Researcher: The antibody covers a mostly helical surface of adenosylcobinamide kinase from Thermodesulfobacteriota, where charged side chains surround a few hydrophobic ones.

The target sequence is: MAKIILATGGSRSGKSGYTQNIAESLPGKRAFVATCPAPSEEDPEMLERVVRHQQDRFGADWDTIEEELDLQRVLREYTDVNILLIDCLTLWISNLIHQNPDISEDELTAICRELIQLSKQRGGTVIFVTNEVGCGIVPANSIARKFRDLSGRCNQAIAKGADEVIFFSCGLPLFLKK

The starting Fv, numbered sequentially along each chain, is: VH: QVQLQESGPGLVKPSETLSLTCTVSGGSINSRDFEWGWIRQPPGKGLEWIGSIYSSGSTDYNPSLKSRVTISVDTSKNQFSLKMNSMTAADTAVYYCAREYGSYYRTNGKYTYTVIFYWGQGTLVTVSS VL: QSALTQPPSVSGAPGQRVAISCTGSSANIGAGNFVHWYQQLPRTAPKLLIYGNDYRASGVPDRFSGSQSGTSASLVITGLQPEDEADYFCQSWDDSLDAVVFGTGTKVTVL

Structure prediction before any mutation:
Amino acid sequence: MAKIILATGGSRSGKSGYTQNIAESLPGKRAFVATCPAPSEEDPEMLERVVRHQQDRFGADWDTIEEELDLQRVLREYTDVNILLIDCLTLWISNLIHQNPDISEDELTAICRELIQLSKQRGGTVIFVTNEVGCGIVPANSIARKFRDLSGRCNQAIAKGADEVIFFSCGLPLFLKK
Amino acid sequence: QVQLQESGPGLVKPSETLSLTCTVSGGSINSRDFEWGWIRQPPGKGLEWIGSIYSSGSTDYNPSLKSRVTISVDTSKNQFSLKMNSMTAADTAVYYCAREYGSYYRTNGKYTYTVIFYWGQGTLVTVSS
Amino acid sequence: QSALTQPPSVSGAPGQRVAISCTGSSANIGAGNFVHWYQQLPRTAPKLLIYGNDYRASGVPDRFSGSQSGTSASLVITGLQPEDEADYFCQSWDDSLDAVVFGTGTKVTVL
Repeated sequence: MAKIILATGGSRSGKSGYTQNIAESLPGKRAFVATCPAPSEEDPEMLERVVRHQQDRFGADWDTIEEELDLQRVLREYTDVNILLIDCLTLWISNLIHQNPDISEDELTAICRELIQLSKQRGGTVIFVTNEVGCGIVPANSIARKFRDLSGRCNQAIAKGADEVIFFSCGLPLFLKK
Repeated sequence: QVQLQESGPGLVKPSETLSLTCTVSGGSINSRDFEWGWIRQPPGKGLEWIGSIYSSGSTDYNPSLKSRVTISVDTSKNQFSLKMNSMTAADTAVYYCAREYGSYYRTNGKYTYTVIFYWGQGTLVTVSS
Repeated sequence: QSALTQPPSVSGAPGQRVAISCTGSSANIGAGNFVHWYQQLPRTAPKLLIYGNDYRASGVPDRFSGSQSGTSASLVITGLQPEDEADYFCQSWDDSLDAVVFGTGTKVTVL
């Protein structure tokens, strides 16, 4: 059964460097799963910047898998990959809301439970990265509130099934679950 | 909020075909992640899953009913439908439409995960002469 | 034959604890397939109560909890209330039948 790690924290919290170091310390084939929507083919300048940024970060020792929505497919089909770094679930939730604006908290939670189940059917390690979006002032608009609430439910569901949960603040890891 | 409403005849004669429609409001039937199902419940009895359909038209049927059942979707009307042939008295039941999360990715038979999040109100269908 | 078996009825006084078993097999619960629970109040449609073995649906009180072990699952209601009087159904997937399967149903009576 794969080891499941959830890494969460704010932007520039140190979690990206830490999770990359974890993945690089583990044996086997590594892949970065990019959930960020790729720039459209109609904006090639932005597409080039995204590709270059990813290459600068990871280099040639990593495969890159681009998947905005179907993380279940990635977990099920890429069985030759030992270490999956999924960066990030927060953007993945944004993509799901865009695709299905009426998605409920319970429906999202069920999807997250499936991600955990599929991860446990693998070998190696699965690392989920989230951004903390729930610790601020409650947003004024309803879409931002829905995104905040769904992100919280996702974090709870993934954390419940994860072997380790690491919160990053000020460049330092705090182990919430070990 | 997603709501589901069944419509169709309440009385069907033996050997005839049942035709029911489910209208979806408060959300789109054209969803990649969710499927649309039919479940029935004979009066005073338990629940039986009939089948489900994705907006793409891909279907999955209860094998015990598959020979008599067709489920279809009409994305332009935000509706999906059930047809069940050769009705008998044993088919008398309350018929529910549903919105489900389902995973049928398990090609090797290891795992499937189906949850019913929204149920219609149900419509009683009586099979009688 | 039903793939998931439940007791036909259970009862308890207000404030008491009741448990409803859902007995399956290696083809369903024992295969690692999740268990979900539905509450059906008289003359109404079922409503999702518990999903993924142990997650409460939104709006479901903390007194409802689910669990799974081996080939069986359990729904527990603590602090039983008069409004909990209903039929309860478990549900899973059966690998042998290639179908969604529901439990036989349990009527909870509040004394």

Modeller: Every structure and binding outcome here is a computed prediction, not a measurement. VH CDR-H1 and CDR-H3 cover the target from around L69 to Q117, while VL CDR-L2 lies along the helix bearing target D106, T109 and R113.

Researcher: What does VH Y54L do? This CDR-H2 tyrosine has no stable contact with the target.

Modeller: Predicted binding is essentially unchanged. Leucine makes no contact either, so the starting design remains the baseline.

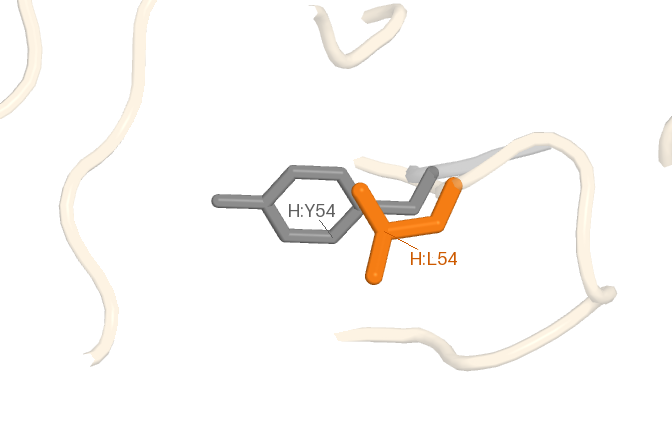
VH Y54L has no target residue near enough to draw; close-ups show old side chains in gray, new ones in orange and target residues in blue. Only one of the repeated predictions is pictured each time, with dashes for its possible hydrogen bonds; the description keeps to bonds found in a majority of the models.

Researcher: And VH S103N, in CDR-H3? The serine hydrogen-bonds to target E114.

Modeller: That is predicted to weaken binding. Asparagine still touches E114 but loses the hydrogen bond. The short hydroxyl probably reaches the carboxylate at a geometry the longer amide cannot match.

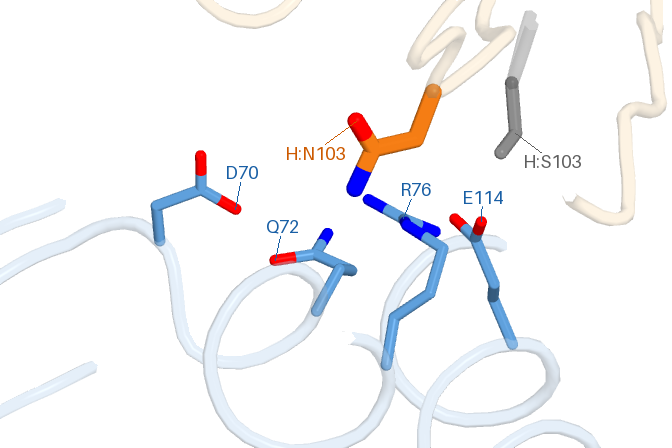
VH S103N is shown with target D70, Q72, R76 and E114.

Researcher: What about VH R99Y/Y111N? In CDR-H3, R99 forms salt bridges with target D102 and E107, and Y111 rests against target Q117.

Modeller: The predicted loss is large, and the mutant has no reliable docked position. Removing a positive charge between two carboxylates is a plausible cause, but the two changes cannot be separated.

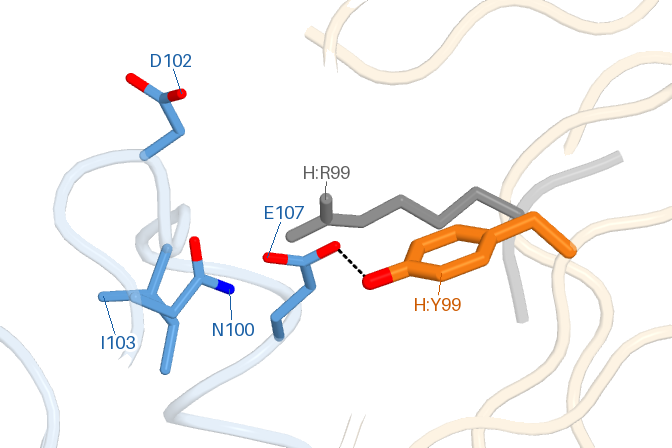
VH R99Y is shown with target N100, D102, I103 and E107.

Researcher: How does VH S31T/Y101W fare? S31, in CDR-H1, hydrogen-bonds to target N100. Y101, in CDR-H3, hydrogen-bonds to target Q72 and E114 and lies against A110, I111 and E114.

Modeller: The modelled interface deteriorates severely, leaving no trustworthy binding arrangement. Tryptophan is bulkier and lacks tyrosine's hydroxyl, so it may not fit this partly polar site. Threonine's extra methyl could also contribute.

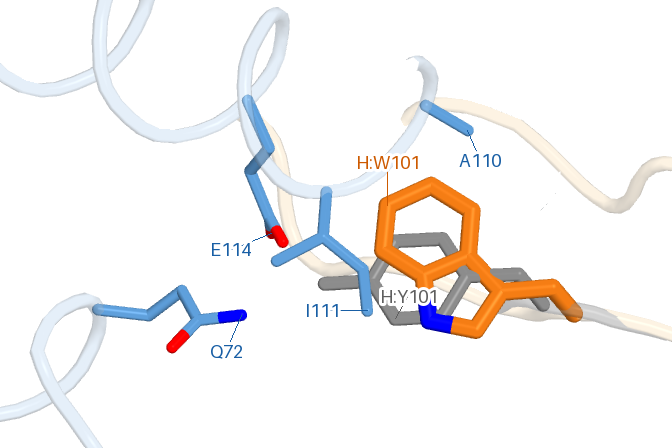
VH Y101W is shown with target Q72, A110, I111 and E114.

Researcher: Then VH D33I? This CDR-H1 aspartate only grazes target L96.

Modeller: It gives a predicted gain and becomes the baseline. Isoleucine settles against target L96, Q99 and N100, and neighbouring VH R32 gains a salt bridge with target E68. A branched hydrocarbon probably suits the surface beside leucine better than a carboxylate, which is costly to shield from water.

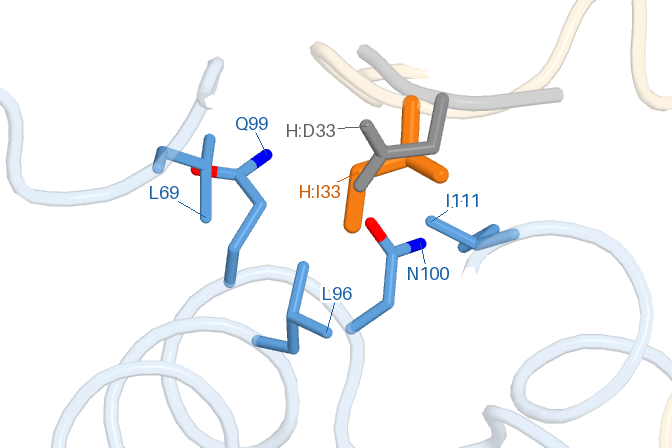
VH D33I is shown with target L69, L96, Q99, N100 and I111.

Researcher: What happens with VH S28G/F34K, also in CDR-H1? S28 brushes target N100 and D102, while F34 packs against target N100, I103 and E107.

Modeller: This mutant is a poorer predicted binder. Target D102 gains a salt bridge from K34 and a hydrogen bond from the G28 backbone. However, the ring's packing disappears, along with the contacts from VH R32 to target E68 and VH I33 to target L96. The new bonds apparently fail to repay a disturbed loop, though either change could be responsible.

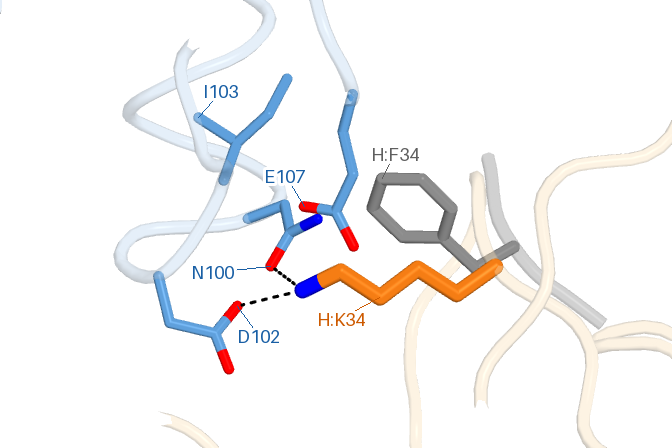
VH F34K is shown with target N100, D102, I103 and E107.

Researcher: And VL V100A? This CDR-L3 valine makes no lasting target contact.

Modeller: The prediction stays level. Alanine is also out of contact, and VH Y111 slips off target Q117 at no evident cost. The baseline stands.

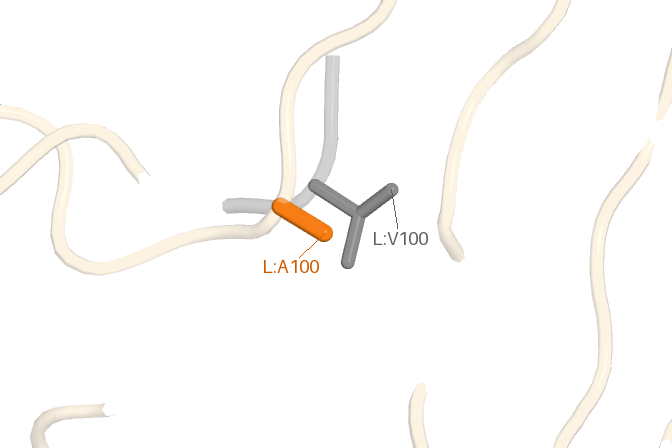
VL V100A is shown with no target residue close enough to draw.

Researcher: What of VH Y113F? In the baseline, this CDR-H3 ring lies on target A110 and E114.

Modeller: There is no clear predicted gain or loss. Phenylalanine keeps both contacts and adds target R113, while VL D54 loses its salt bridge with target K160. The hydroxyl seems dispensable here.

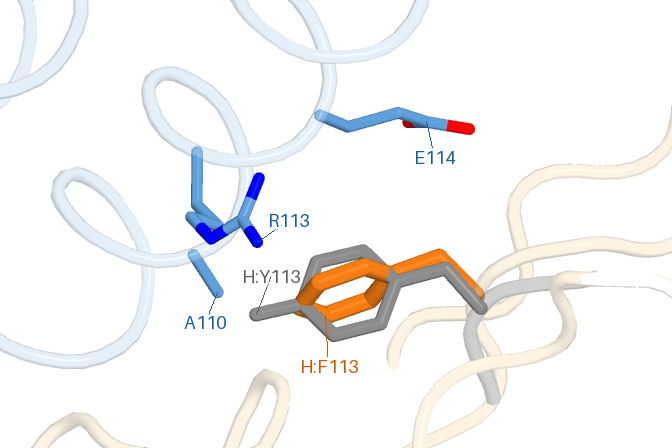
VH Y113F is shown with target A110, R113 and E114.

Researcher: Consider VH F34L/Y105F. F34 meets target N100, I103 and E107, and Y105, in CDR-H3, meets target R76 and L118.

Modeller: Predicted binding holds steady, so the baseline stays. L34 retains only E107, and F105 lies against target Q72 and R76. In this pairing, a smaller hydrophobic residue appears sufficient at VH 34.

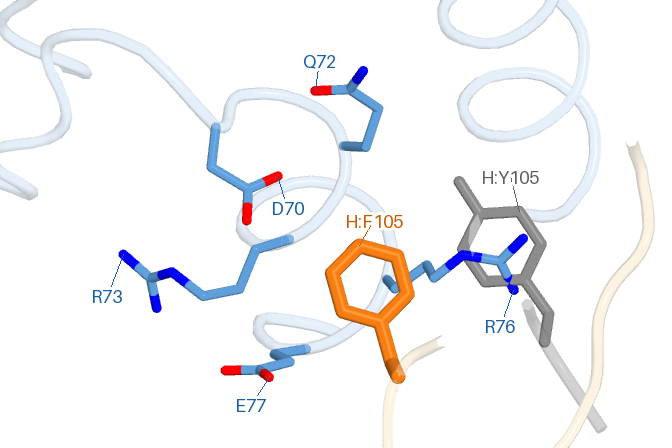
VH Y105F, with the old binder laid onto the new pose, is shown with target D70, Q72, R73, R76 and E77.

Researcher: And VL F34L/G52Y? F34, in CDR-L1, touches target R113 and Q117. The backbone of G52, in CDR-L2, hydrogen-bonds to R113.

Modeller: The two designs are predicted to bind about equally. L34 loses contact, and Y52 trades the hydrogen bond for packing against target A110 and R113. VH Y111 and Y113 also lose their packing, so the new ring may merely replace contacts rather than add to them.

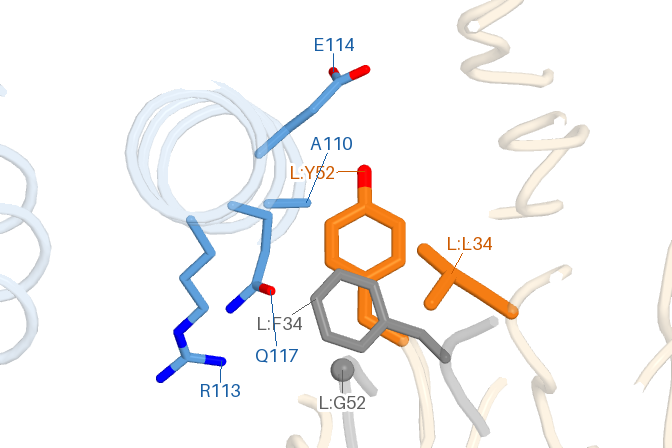
VL G52Y and F34L are shown with target A110, R113, E114 and Q117.

Researcher: What about VH D60Y/Y105D? D60, in CDR-H2, has no stable target contact, and Y105 sits against target R76 and L118.

Modeller: The modelled interface improves, and both changes join D33I in the baseline. D105 touches R76, while Y60 stays out of contact. VH R106 gains a salt bridge with target E77 and the VL G32 backbone bonds to target Q117, which VH Y111 leaves. A negative charge may suit the surroundings of R76, although it forms no salt bridge there, and neither change is tested alone.

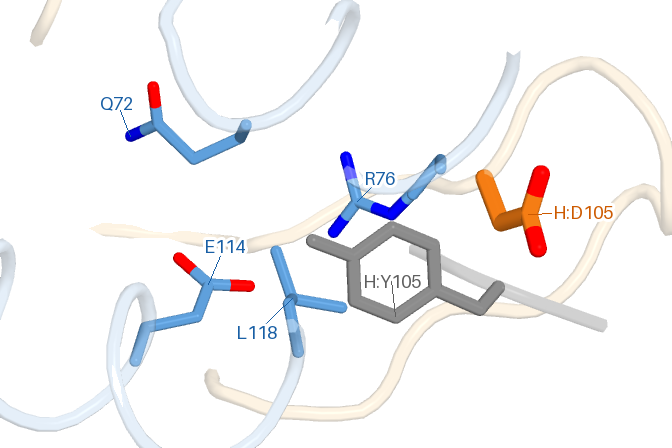
VH Y105D is shown with target Q72, R76, E114 and L118.

Researcher: How about VL Y55R? This CDR-L2 tyrosine packs against target T109, R113 and K160.

Modeller: It is predicted to impair binding. Arginine keeps T109 and R113 but loses K160 and brings its charge near target R153. VL D54 also loses its salt bridge with K160. The ring probably offers a broad surface for these long basic side chains without repelling them.

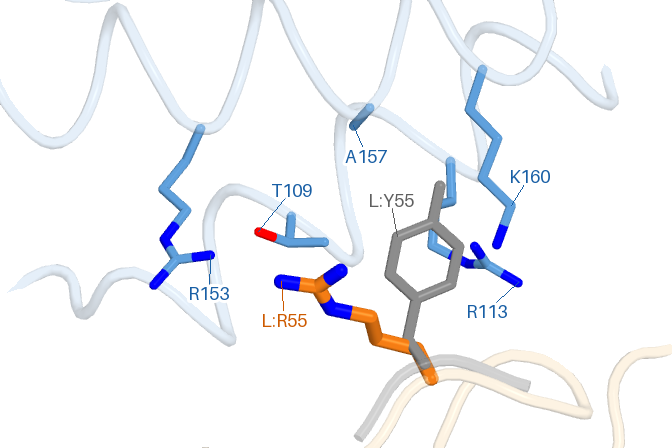
VL Y55R is shown with target T109, R113, R153, A157 and K160.

Researcher: And VH S58Q/VL D95N, in CDR-H2 and CDR-L3? Neither original residue engages the target.

Modeller: The predicted effect is neutral. Both replacements remain out of contact, which likely explains it.

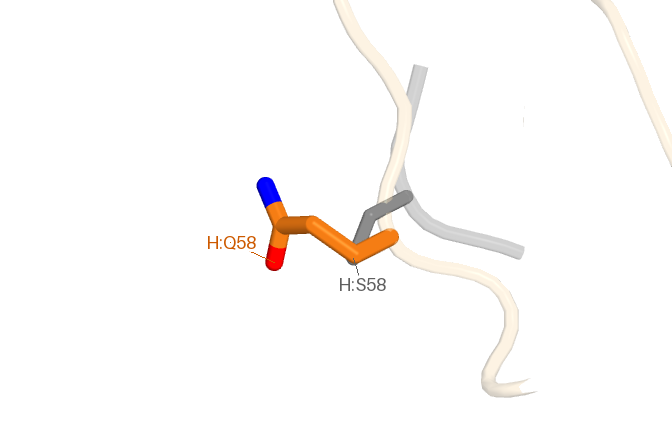
VH S58Q is shown with no target residue within drawing range.

Researcher: What does VH R106I/VL Y55T do? R106, in CDR-H3, pairs with target E77 but lies near the like-charged target R73. Y55 covers target T109, R113 and K160.

Modeller: The result is a predicted loss. I106 makes no stable contact, and T55 hydrogen-bonds to R113 without reproducing the ring's packing. As with arginine at VL 55, losing that packing may matter, though the missing VH salt bridge could contribute.

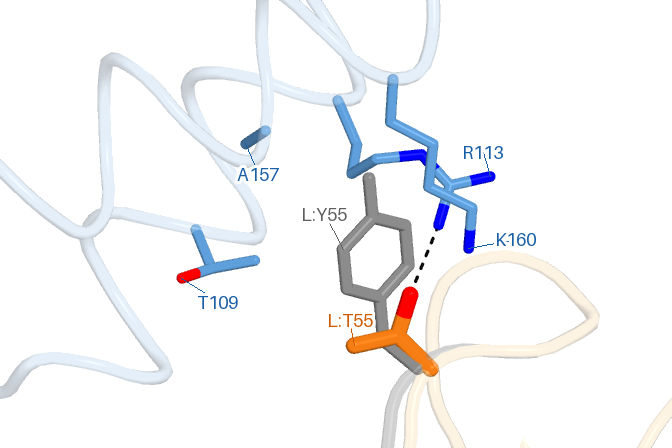
VL Y55T is shown with target T109, R113, A157 and K160.

Researcher: And VH N108T? This CDR-H3 asparagine has no lasting hold on the target.

Modeller: Predicted binding barely moves. Threonine finds no partner either.

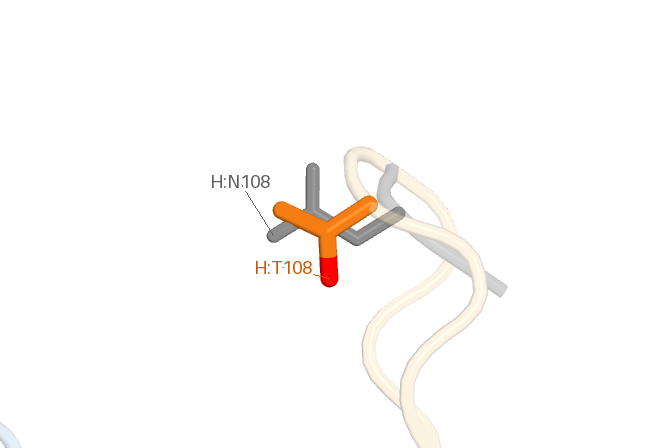
VH N108T is shown with no target residue near enough to include.

Researcher: What about VH R106T/VL D98G? R106 has that salt bridge to target E77, near R73, and D98, in CDR-L3, makes no stable contact.

Modeller: The mutant matches the baseline in predicted binding. T106 only skims E77, and G98 stays out of contact. Relief from R73 repulsion may offset the lost salt bridge. This also points toward VL Y55T as the likelier problem in the R106I mutant, without proving it.

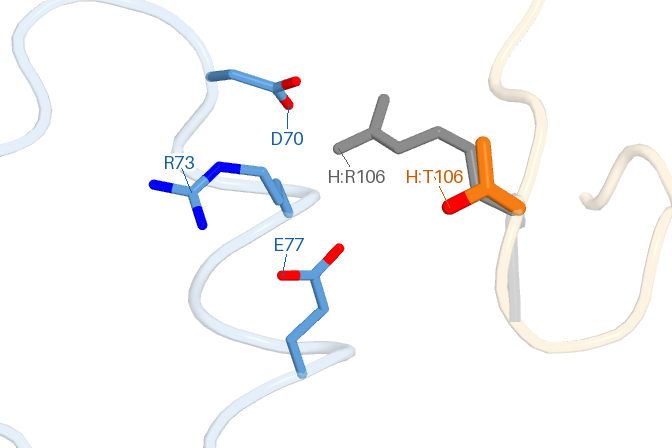
VH R106T is shown with target D70, R73 and E77.

Researcher: Which design is best overall?

Modeller: The one carrying VH D33I/D60Y/Y105D. It is a far better predicted binder than the start, with a confidently modelled interface.

Its sequence is: VH: QVQLQESGPGLVKPSETLSLTCTVSGGSINSRIFEWGWIRQPPGKGLEWIGSIYSSGSTYYNPSLKSRVTISVDTSKNQFSLKMNSMTAADTAVYYCAREYGSYDRTNGKYTYTVIFYWGQGTLVTVSS VL: QSALTQPPSVSGAPGQRVAISCTGSSANIGAGNFVHWYQQLPRTAPKLLIYGNDYRASGVPDRFSGSQSGTSASLVITGLQPEDEADYFCQSWDDSLDAVVFGTGTKVTVL

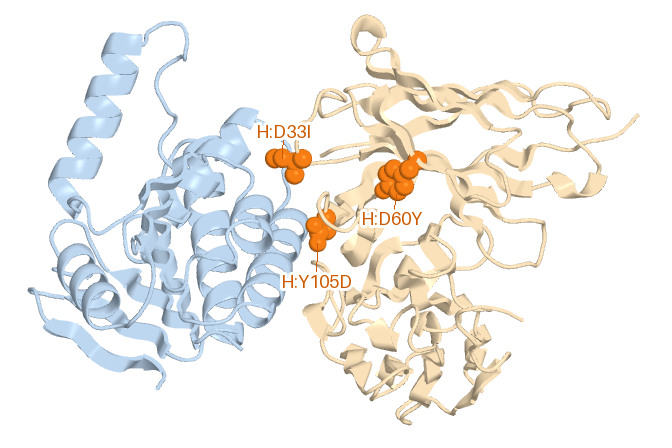
The final complex shows the target in pale blue, the binder in pale orange and the side chains that differ from the start as orange spheres.

Researcher: So what does this target want from a binder?

Modeller: The predictions favor a hydrophobic side chain at VH 33 against target L96, a small hydroxyl at VH 103 for target E114, and an aromatic ring at VL 55 across target T109, R113 and K160.

With less certainty, because the evidence comes from paired changes, they favor arginine at VH 99 for target D102 and E107, tyrosine at VH 101 for target Q72 and E114, a hydrophobic residue at VH 34, and aspartate at VH 105 near target R76, together with VH Y60.

They argue against adding positive charge near target R153, or giving up established packing for a new polar bond. Changes away from the interface mostly leave predicted binding where it is.